Interviewer: The target is heat shock protein family B (small) member 2: PSALRPPSWRDRGASELRLSEGKFQAFLDVSHFTPDEVTVRTVDNLLEVSARHPQRLDRHGFVSREFCRTYVLPADVDPWRVRAALSHDGILNLEAPR

The starting antibody Fv is: VH: EVQLVESGGGLVQPGGSLRLSCAASGFTSSNNATHWVRQAPGKGLEWVAGIYPKYGSTYYADSVKGRFTISADTSKNTAYLQMNSLRAEDTAVYYCARSAGYSVSYFAYWGQGTLVTVSS VL: DIQMTQSPSSLSASVGDRVTITCRASQFNPLSLPAWYQQKPGKAPKLLIYGADTLQSGVPSRFSGSGSGTDFTLTISSLQPEDFATYYCQQAWYGIYTFGQGTKVEIK

Structure prediction before any mutation:
Amino acid sequence: PSALRPPSWRDRGASELRLSEGKFQAFLDVSHFTPDEVTVRTVDNLLEVSARHPQRLDRHGFVSREFCRTYVLPADVDPWRVRAALSHDGILNLEAPR
Amino acid sequence: EVQLVESGGGLVQPGGSLRLSCAASGFTSSNNATHWVRQAPGKGLEWVAGIYPKYGSTYYADSVKGRFTISADTSKNTAYLQMNSLRAEDTAVYYCARSAGYSVSYFAYWGQGTLVTVSS
Amino acid sequence: DIQMTQSPSSLSASVGDRVTITCRASQFNPLSLPAWYQQKPGKAPKLLIYGADTLQSGVPSRFSGSGSGTDFTLTISSLQPEDFATYYCQQAWYGIYTFGQGTKVEIK
């Protein structure tokens, strides 16, 4: 029903996008990866995040992971001014001035 | 206070092996990556290898891949660099370095270095 | 595959001079903007600037960093006697770390 709130972005979509008057922001859950396993680059107005880790032991066996997520930057964002930071709880914060 | 202390340098013949140690103290987090950076006499800095303690993930410069092995013993807060098949061009001061935190990619902490000389 | 090209390789300057050192990365990496280090003979490198433009704690304010994309600059606004040293830029990409070749700043 329309009255139910969806789970947080970490539970449903692994990403949140916030656009304000002066700032582009994106949040992406990369908690399964170490910092050196995450790559961020820009190609024109595309902001690409990719990550890969080799097979690892977990409590159920072995797992490897790979993903790529691409954001389309707004026209008023200079791709060269994008900055990224990774928190200790595994959230990638992408931001740029507008 | 944070300290990194390297040991194990010395004189070794070409083709020989040597193991360097980097003892860390004063860090509040066990997740900091540990790196080795070397500097040949009169030359610039060259990153050699790095290890992330959480999963033991290791990374190597192409110049040492297959010959050097980085490892860590987290119970002793110590990282190691096993250097095999040493060549004259491996002669350098070897620094141990660490990032300031889990997700940073610059070296906030440095040891004073240990000299490795590879010579007949 | 990040390469860091630093310019100039050396320079001579007098106390009080403004000194500018440049660093060009072969690829843009928004996750790891460059850091700058100072190294004096016989000593370990010392971090000066990280994230392209953030001054490390305890570093004098005459040091500043700037730049974006692939072009970055370290500036010393008024050179002091203790600033004669070699300076390195550094960046990381996908687990690999790369330094520029260094810029030696010498007394004129």

Designer: Every structure and binding effect discussed here is a computed prediction, and nothing has been measured.

Interviewer: With H: and L: marking the antibody's heavy and light chains, and each chain numbered sequentially, what does H:S29F in CDR-H1 do?

Designer: Computed binding goes down sharply. The serine has no lasting contact with the target, and with phenylalanine the antibody has no reliable placement. Contacts don't explain this, though the bulky ring may disturb the loop's shape.

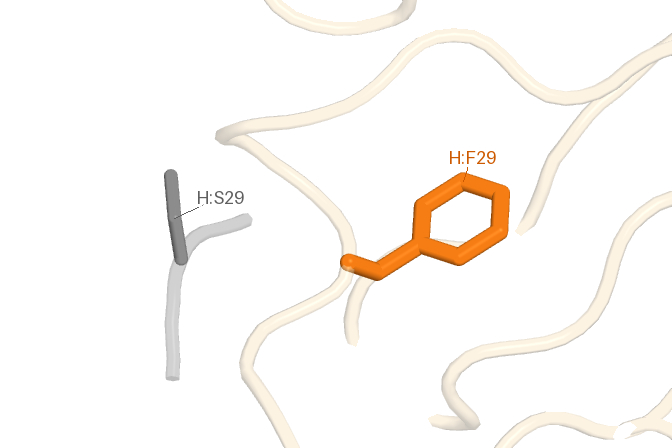
H:S29F is overlaid on the earlier pose with no target residue close enough to draw; close-ups show the old side chain in gray, the new in orange and target residues in blue. Throughout, dashed lines are the polar contacts of just the one model drawn; only those that persist from model to model count as bonds in the text.

Interviewer: What about H:Y59M in CDR-H2?

Designer: It is expected to hurt. The tyrosine rests against the target's D36, in a short helix. In the variant, the antibody binds in a different pose, with methionine against the target's W80. The ring may help hold the original arrangement, so the starting design remains the current lead.

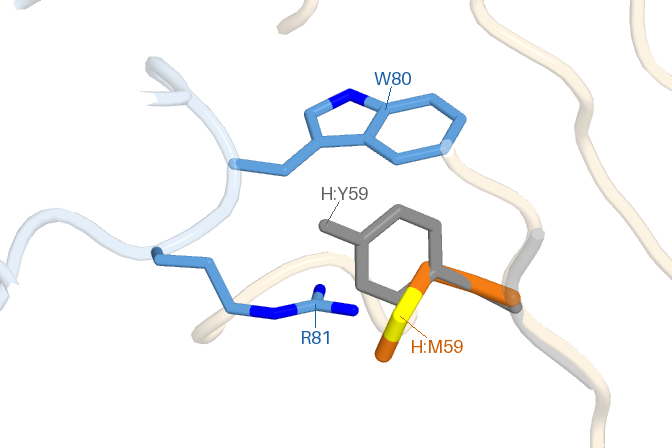
H:Y59M is shown near target W80 and R81, with the old binder overlaid on the new pose.

Interviewer: And L:P30F in CDR-L1?

Designer: Computed binding falls steeply. The proline nestles against the target's V40, V82 and R83, and its backbone hydrogen-bonds to that of A84. Phenylalanine leaves the pose uncertain. Proline is compact and restricts the backbone, and I suspect this site needs both properties.

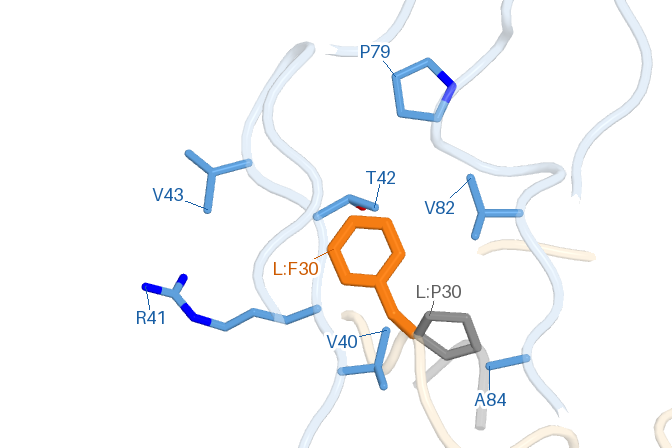
L:P30F is overlaid on the earlier pose near target V40, V82 and A84.

Interviewer: How does H:Y102G in CDR-H3 fare?

Designer: This replacement is expected to hurt badly. The tyrosine lies against the target's P35 and H88, and the glycine variant finds no dependable pose. Aromatic rings stack well on proline, so glycine probably gives up useful surface while also loosening the loop.

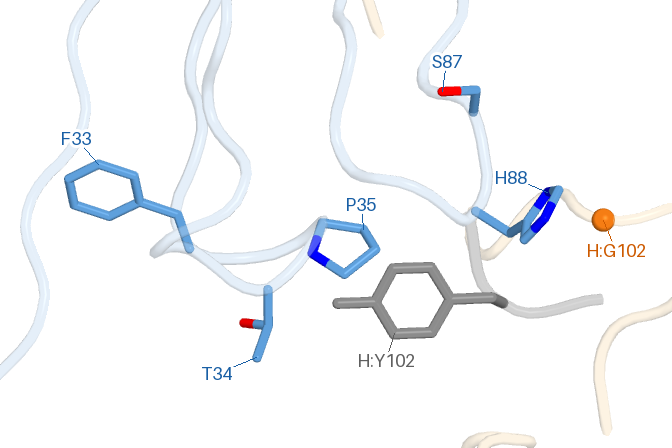
H:Y102G is overlaid on the earlier pose near target P35 and H88.

Interviewer: What happens with L:L31I in CDR-L1?

Designer: Computed binding goes down a long way. The leucine fits among the target's V38, V40, A84 and A85, a nonpolar patch formed by strand residues. With isoleucine, no convincing complex emerges. The two are the same size, but isoleucine branches closer to the backbone, which suggests that shape matters here.

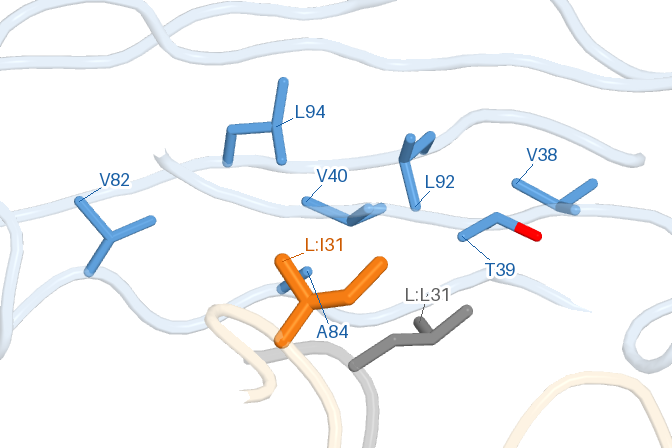
L:L31I is overlaid on the earlier pose near target V38, V40 and A84.

Interviewer: What does L:D53N in CDR-L2 give?

Designer: A large drop in computed binding. The aspartate forms a salt bridge with the target's R83, whereas the asparagine variant cannot be placed reliably. Asparagine keeps roughly the same shape but is neutral, so the charge is probably what counts.

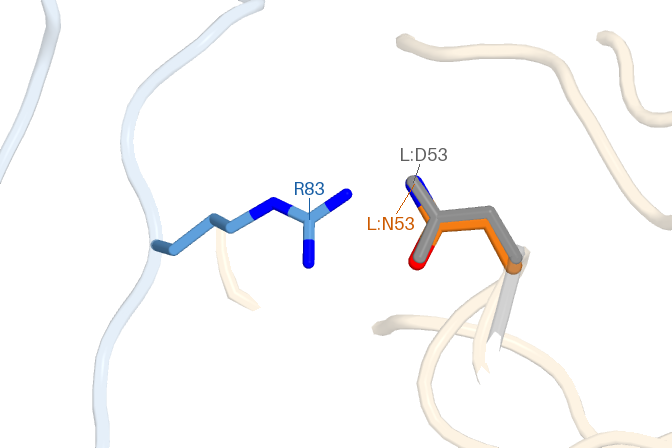
L:D53N is overlaid on the earlier pose near target R83.

Interviewer: How about L:Y94T in CDR-L3?

Designer: It is expected to hurt a great deal. Tyrosine leans on the target's T39, and with threonine the binding arrangement becomes uncertain. The shorter side chain may not reach that strand. The starting design is still the current lead.

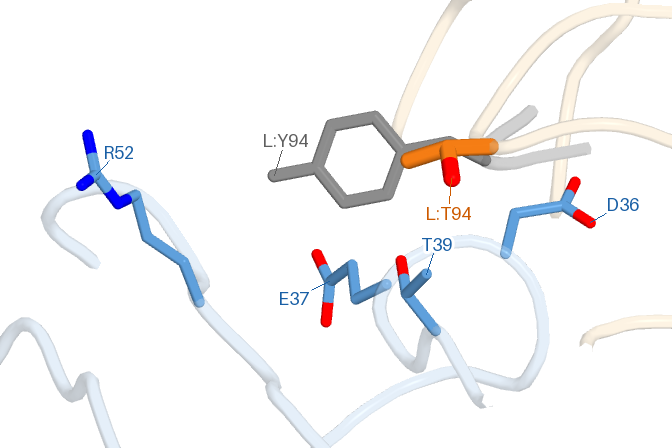
L:Y94T is overlaid on the earlier pose near target D36, E37 and T39.

Interviewer: What comes of H:F107L in CDR-H3?

Designer: Computed binding goes up, and this variant becomes the current lead. Neither phenylalanine nor leucine stays in touch with the target, but elsewhere H:K54 gains a contact with the target's T34. The benefit looks indirect, perhaps arising from how the smaller side chain lets the loops settle.

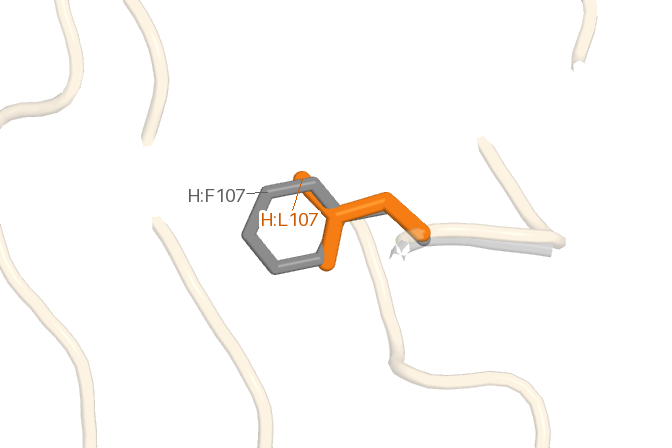
H:F107L is shown with no target residue close enough to draw.

Interviewer: On that background, what does H:Y59P in CDR-H2 do?

Designer: Computed binding drops heavily. In the current lead, this tyrosine both touches the target's D36 and hydrogen-bonds to it. With proline, there is no trustworthy pose. Like methionine, proline lacks the aromatic ring and hydroxyl that seem to suit D36, and it may also distort the backbone.

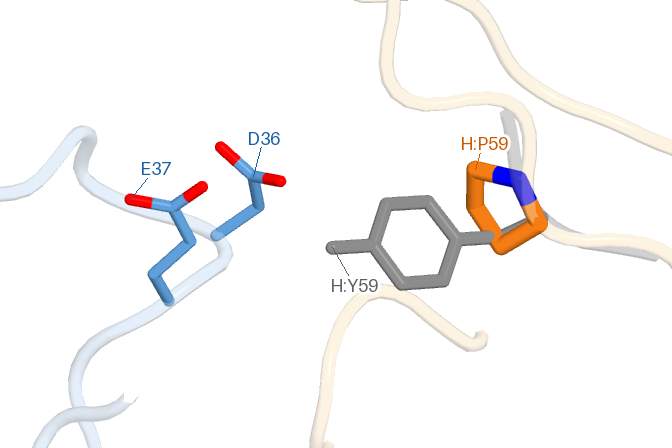
H:Y59P is overlaid on the earlier pose near target D36 and E37.

Interviewer: And L:L31F in CDR-L1?

Designer: That is expected to hurt severely. Leucine still occupies the patch of target V38, V40, A84 and A85, while phenylalanine leaves the complex unresolved. Taken with isoleucine, this suggests a close fit that neither different branching nor a broad ring can match, however hydrophobic the side chain.

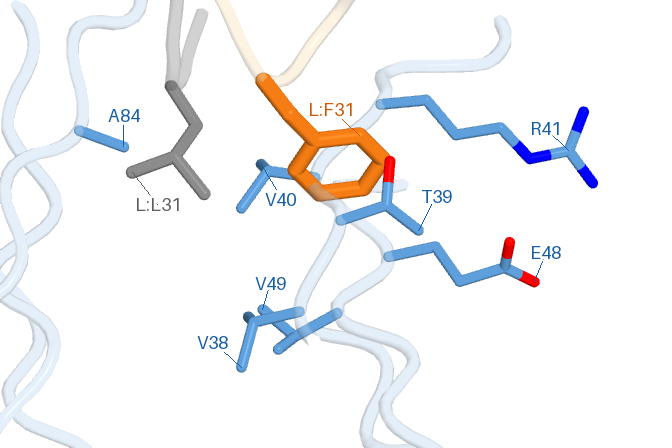
L:L31F is overlaid on the earlier pose near target V38, V40 and A84.

Interviewer: What if L:P30F is made in the current lead?

Designer: Computed binding again goes far down. Proline's contacts with the target's V40, V82 and R83, and its backbone bond to A84, give way to an uncertain pose. Carrying H:F107L does not make the large ring acceptable.

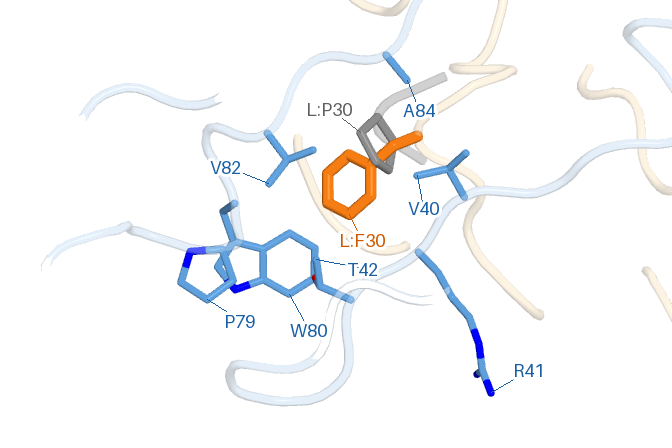
L:P30F is shown near target V40, V82 and A84.

Interviewer: How does H:Y102H in CDR-H3 turn out?

Designer: It is expected to hurt greatly. Where tyrosine sits against the target's P35 and H88, histidine only grazes L86, S87 and H88. Other contacts go too: H:K54 with target T34, L:P30 with target R83, and the backbone hydrogen bond from framework residue L:G69 to target W80. Since glycine also fares poorly, tyrosine's larger ring may help seat both chains.

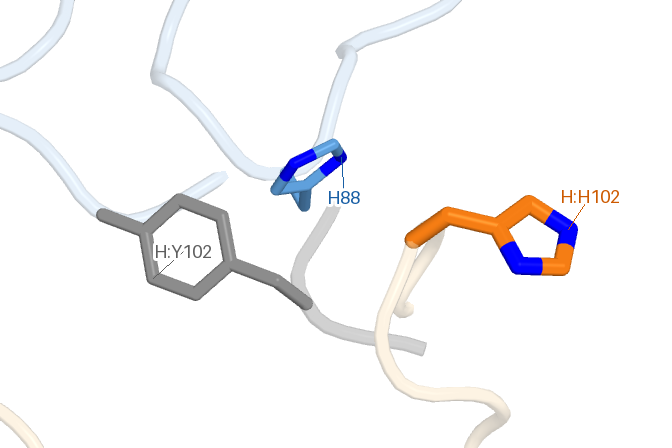
H:Y102H is shown near target H88, with the old binder overlaid on the new pose.

Interviewer: What about its neighbor, with H:G101S?

Designer: Computed binding goes up, so the current lead now carries H:G101S along with H:F107L. Neither glycine nor serine makes a persistent target contact, leaving the gain unexplained by contacts. Serine allows fewer backbone conformations, so it might steady the loop that presents H:Y102 and H:S103.

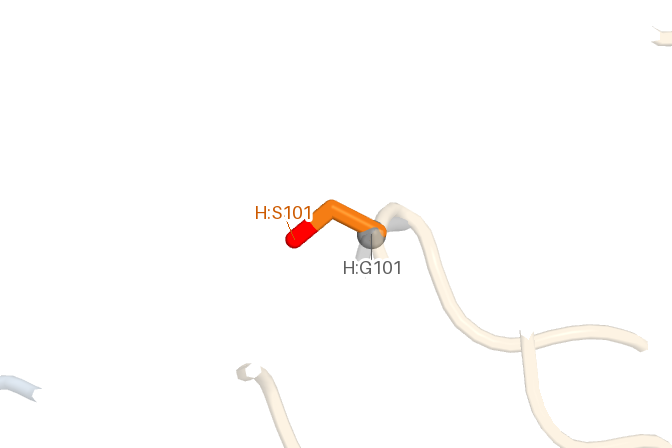
H:G101S is shown with no target residue close enough to draw.

Interviewer: What is the effect of L:Y94R in CDR-L3?

Designer: It is expected to help, and it joins the two heavy-chain replacements in the current lead. By this stage the tyrosine lies along the target's D36, E37, V38 and T39, whereas arginine keeps only T39. Arginine has the reach that threonine lacks, and its positive charge may suit the acidic D36 and E37 nearby. No salt bridge appears, though, so that remains an inference.

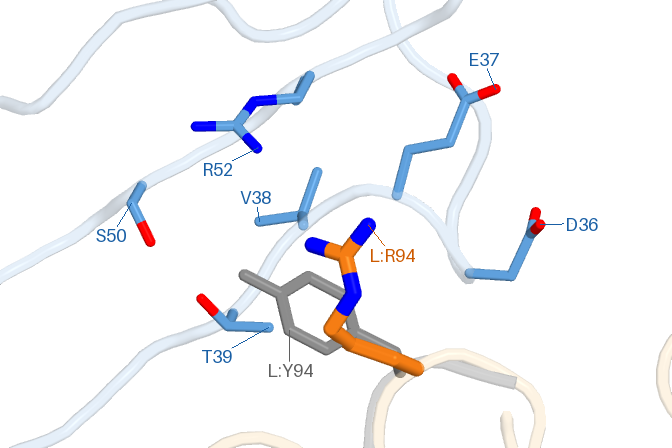
L:Y94R is shown near target D36, E37, V38 and T39.

Interviewer: How does H:Y55Q in CDR-H2 compare?

Designer: Computed binding goes down. Both tyrosine and glutamine touch the target's loop residues T34 and R56, so the contact partners alone don't account for the loss. A flat aromatic ring may make a better surface for arginine than a flexible amide does.

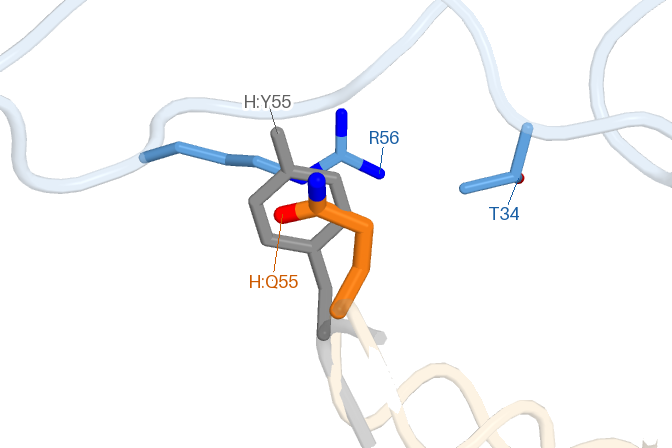
H:Y55Q is shown near target T34 and R56.

Interviewer: And H:Y55R at the same position?

Designer: Here computed binding goes down steeply. Arginine keeps tyrosine's contact with the target's T34 but puts a positive charge close to R56, and the pose shifts. H:Y102 leaves target P35, and H:S103 loses its contact and hydrogen bond with target L86. In their place, H:Y52 and H:V104 meet P35, and H:V104 forms a backbone bond with L86. Charge repulsion, added to the loss of the ring, could explain why this does worse than glutamine.

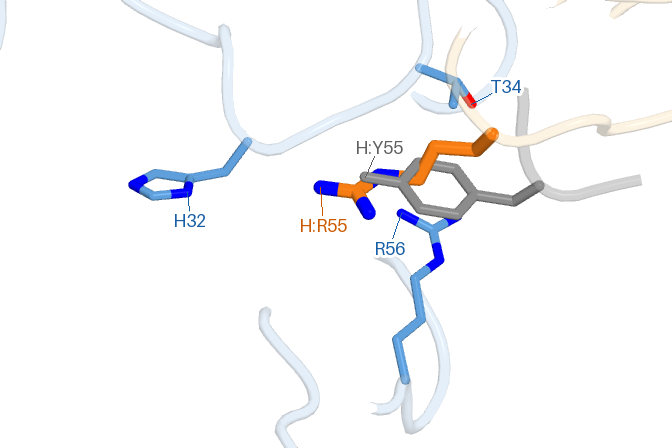
H:Y55R is shown near target H32, T34 and R56.

Interviewer: What does L:P30I in CDR-L1 do?

Designer: It is expected to hurt substantially. Isoleucine touches the target's V40, R41, V82, R83 and A84, but the backbone hydrogen bond moves from A84 to V40. L:N29 gains a contact with target T39 and a hydrogen bond to the V40 backbone. Meanwhile, L:G51 loses its hydrogen bond to target R83, and L:G69 its bond to target W80. As with phenylalanine, I infer that the loop needs proline's compact, constrained shape, and the new contacts don't compensate.

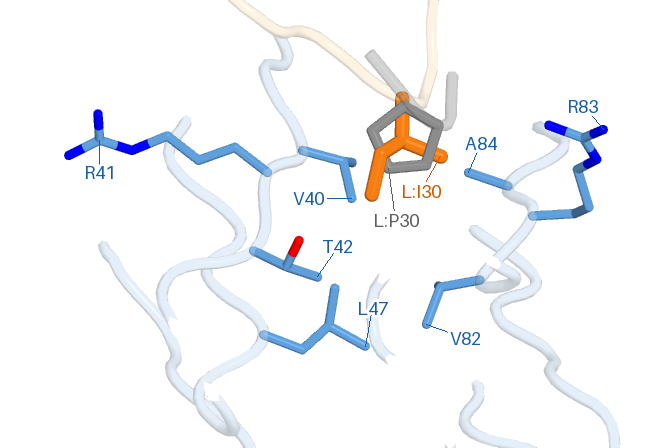
L:P30I is shown near target V40, R41, V82, R83 and A84.

Interviewer: How about L:R94E in CDR-L3?

Designer: Computed binding plunges, and the current lead stays as it is. Arginine rests on the target's T39, while glutamate yields no settled pose. A negative charge near the target's D36 and E37 is probably repelled. That fits the earlier results here, which suggest a long side chain that is neutral or, better, positive.

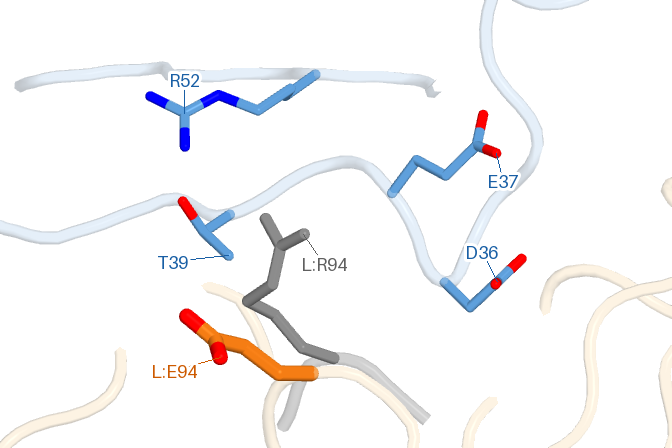
L:R94E is overlaid on the earlier pose near target D36, E37 and T39.

Interviewer: Which design is best overall?

Designer: The one carrying H:F107L, H:G101S and L:Y94R. Its computed binding is far above that of the start, and its interface is predicted with confidence.

Its sequence is: VH: EVQLVESGGGLVQPGGSLRLSCAASGFTSSNNATHWVRQAPGKGLEWVAGIYPKYGSTYYADSVKGRFTISADTSKNTAYLQMNSLRAEDTAVYYCARSASYSVSYLAYWGQGTLVTVSS VL: DIQMTQSPSSLSASVGDRVTITCRASQFNPLSLPAWYQQKPGKAPKLLIYGADTLQSGVPSRFSGSGSGTDFTLTISSLQPEDFATYYCQQAWRGIYTFGQGTKVEIK

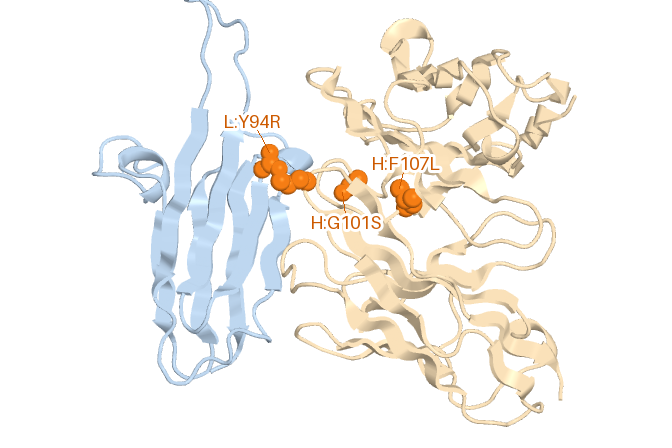
The final complex is shown with the target in pale blue, the binder in pale orange and the side chains that differ from the start as orange spheres.

Interviewer: So what does this target want from a binder?

Designer: On the light chain, the predictions favor a close nonpolar fit, with proline at L:30 and leucine at L:31 against the patch around the target's V38, V40, V82 and A84. They also favor a negative charge at L:53 for target R83, and arginine at L:94 beside target T39.

On the heavy chain, they favor tyrosines: H:Y55 against target T34 and R56, H:Y59 hydrogen-bonding to target D36, and H:Y102 against target P35. Serine at H:101 and leucine at H:107 are expected to help without steady target contacts of their own. The modelled interface also includes H:S103 bonding to the backbone of target L86 and S87, and L:F28 and L:G69 meeting target W80, though no variant tests those positions.

The predictions argue against replacing those tyrosines, adding bulk at H:29, changing size or branching at L:30 and L:31, neutralizing L:D53, or putting a short side chain at L:94. Above all for charged replacements, check the neighbors: avoid a positive charge beside the target's R56 and a negative one near its D36 and E37.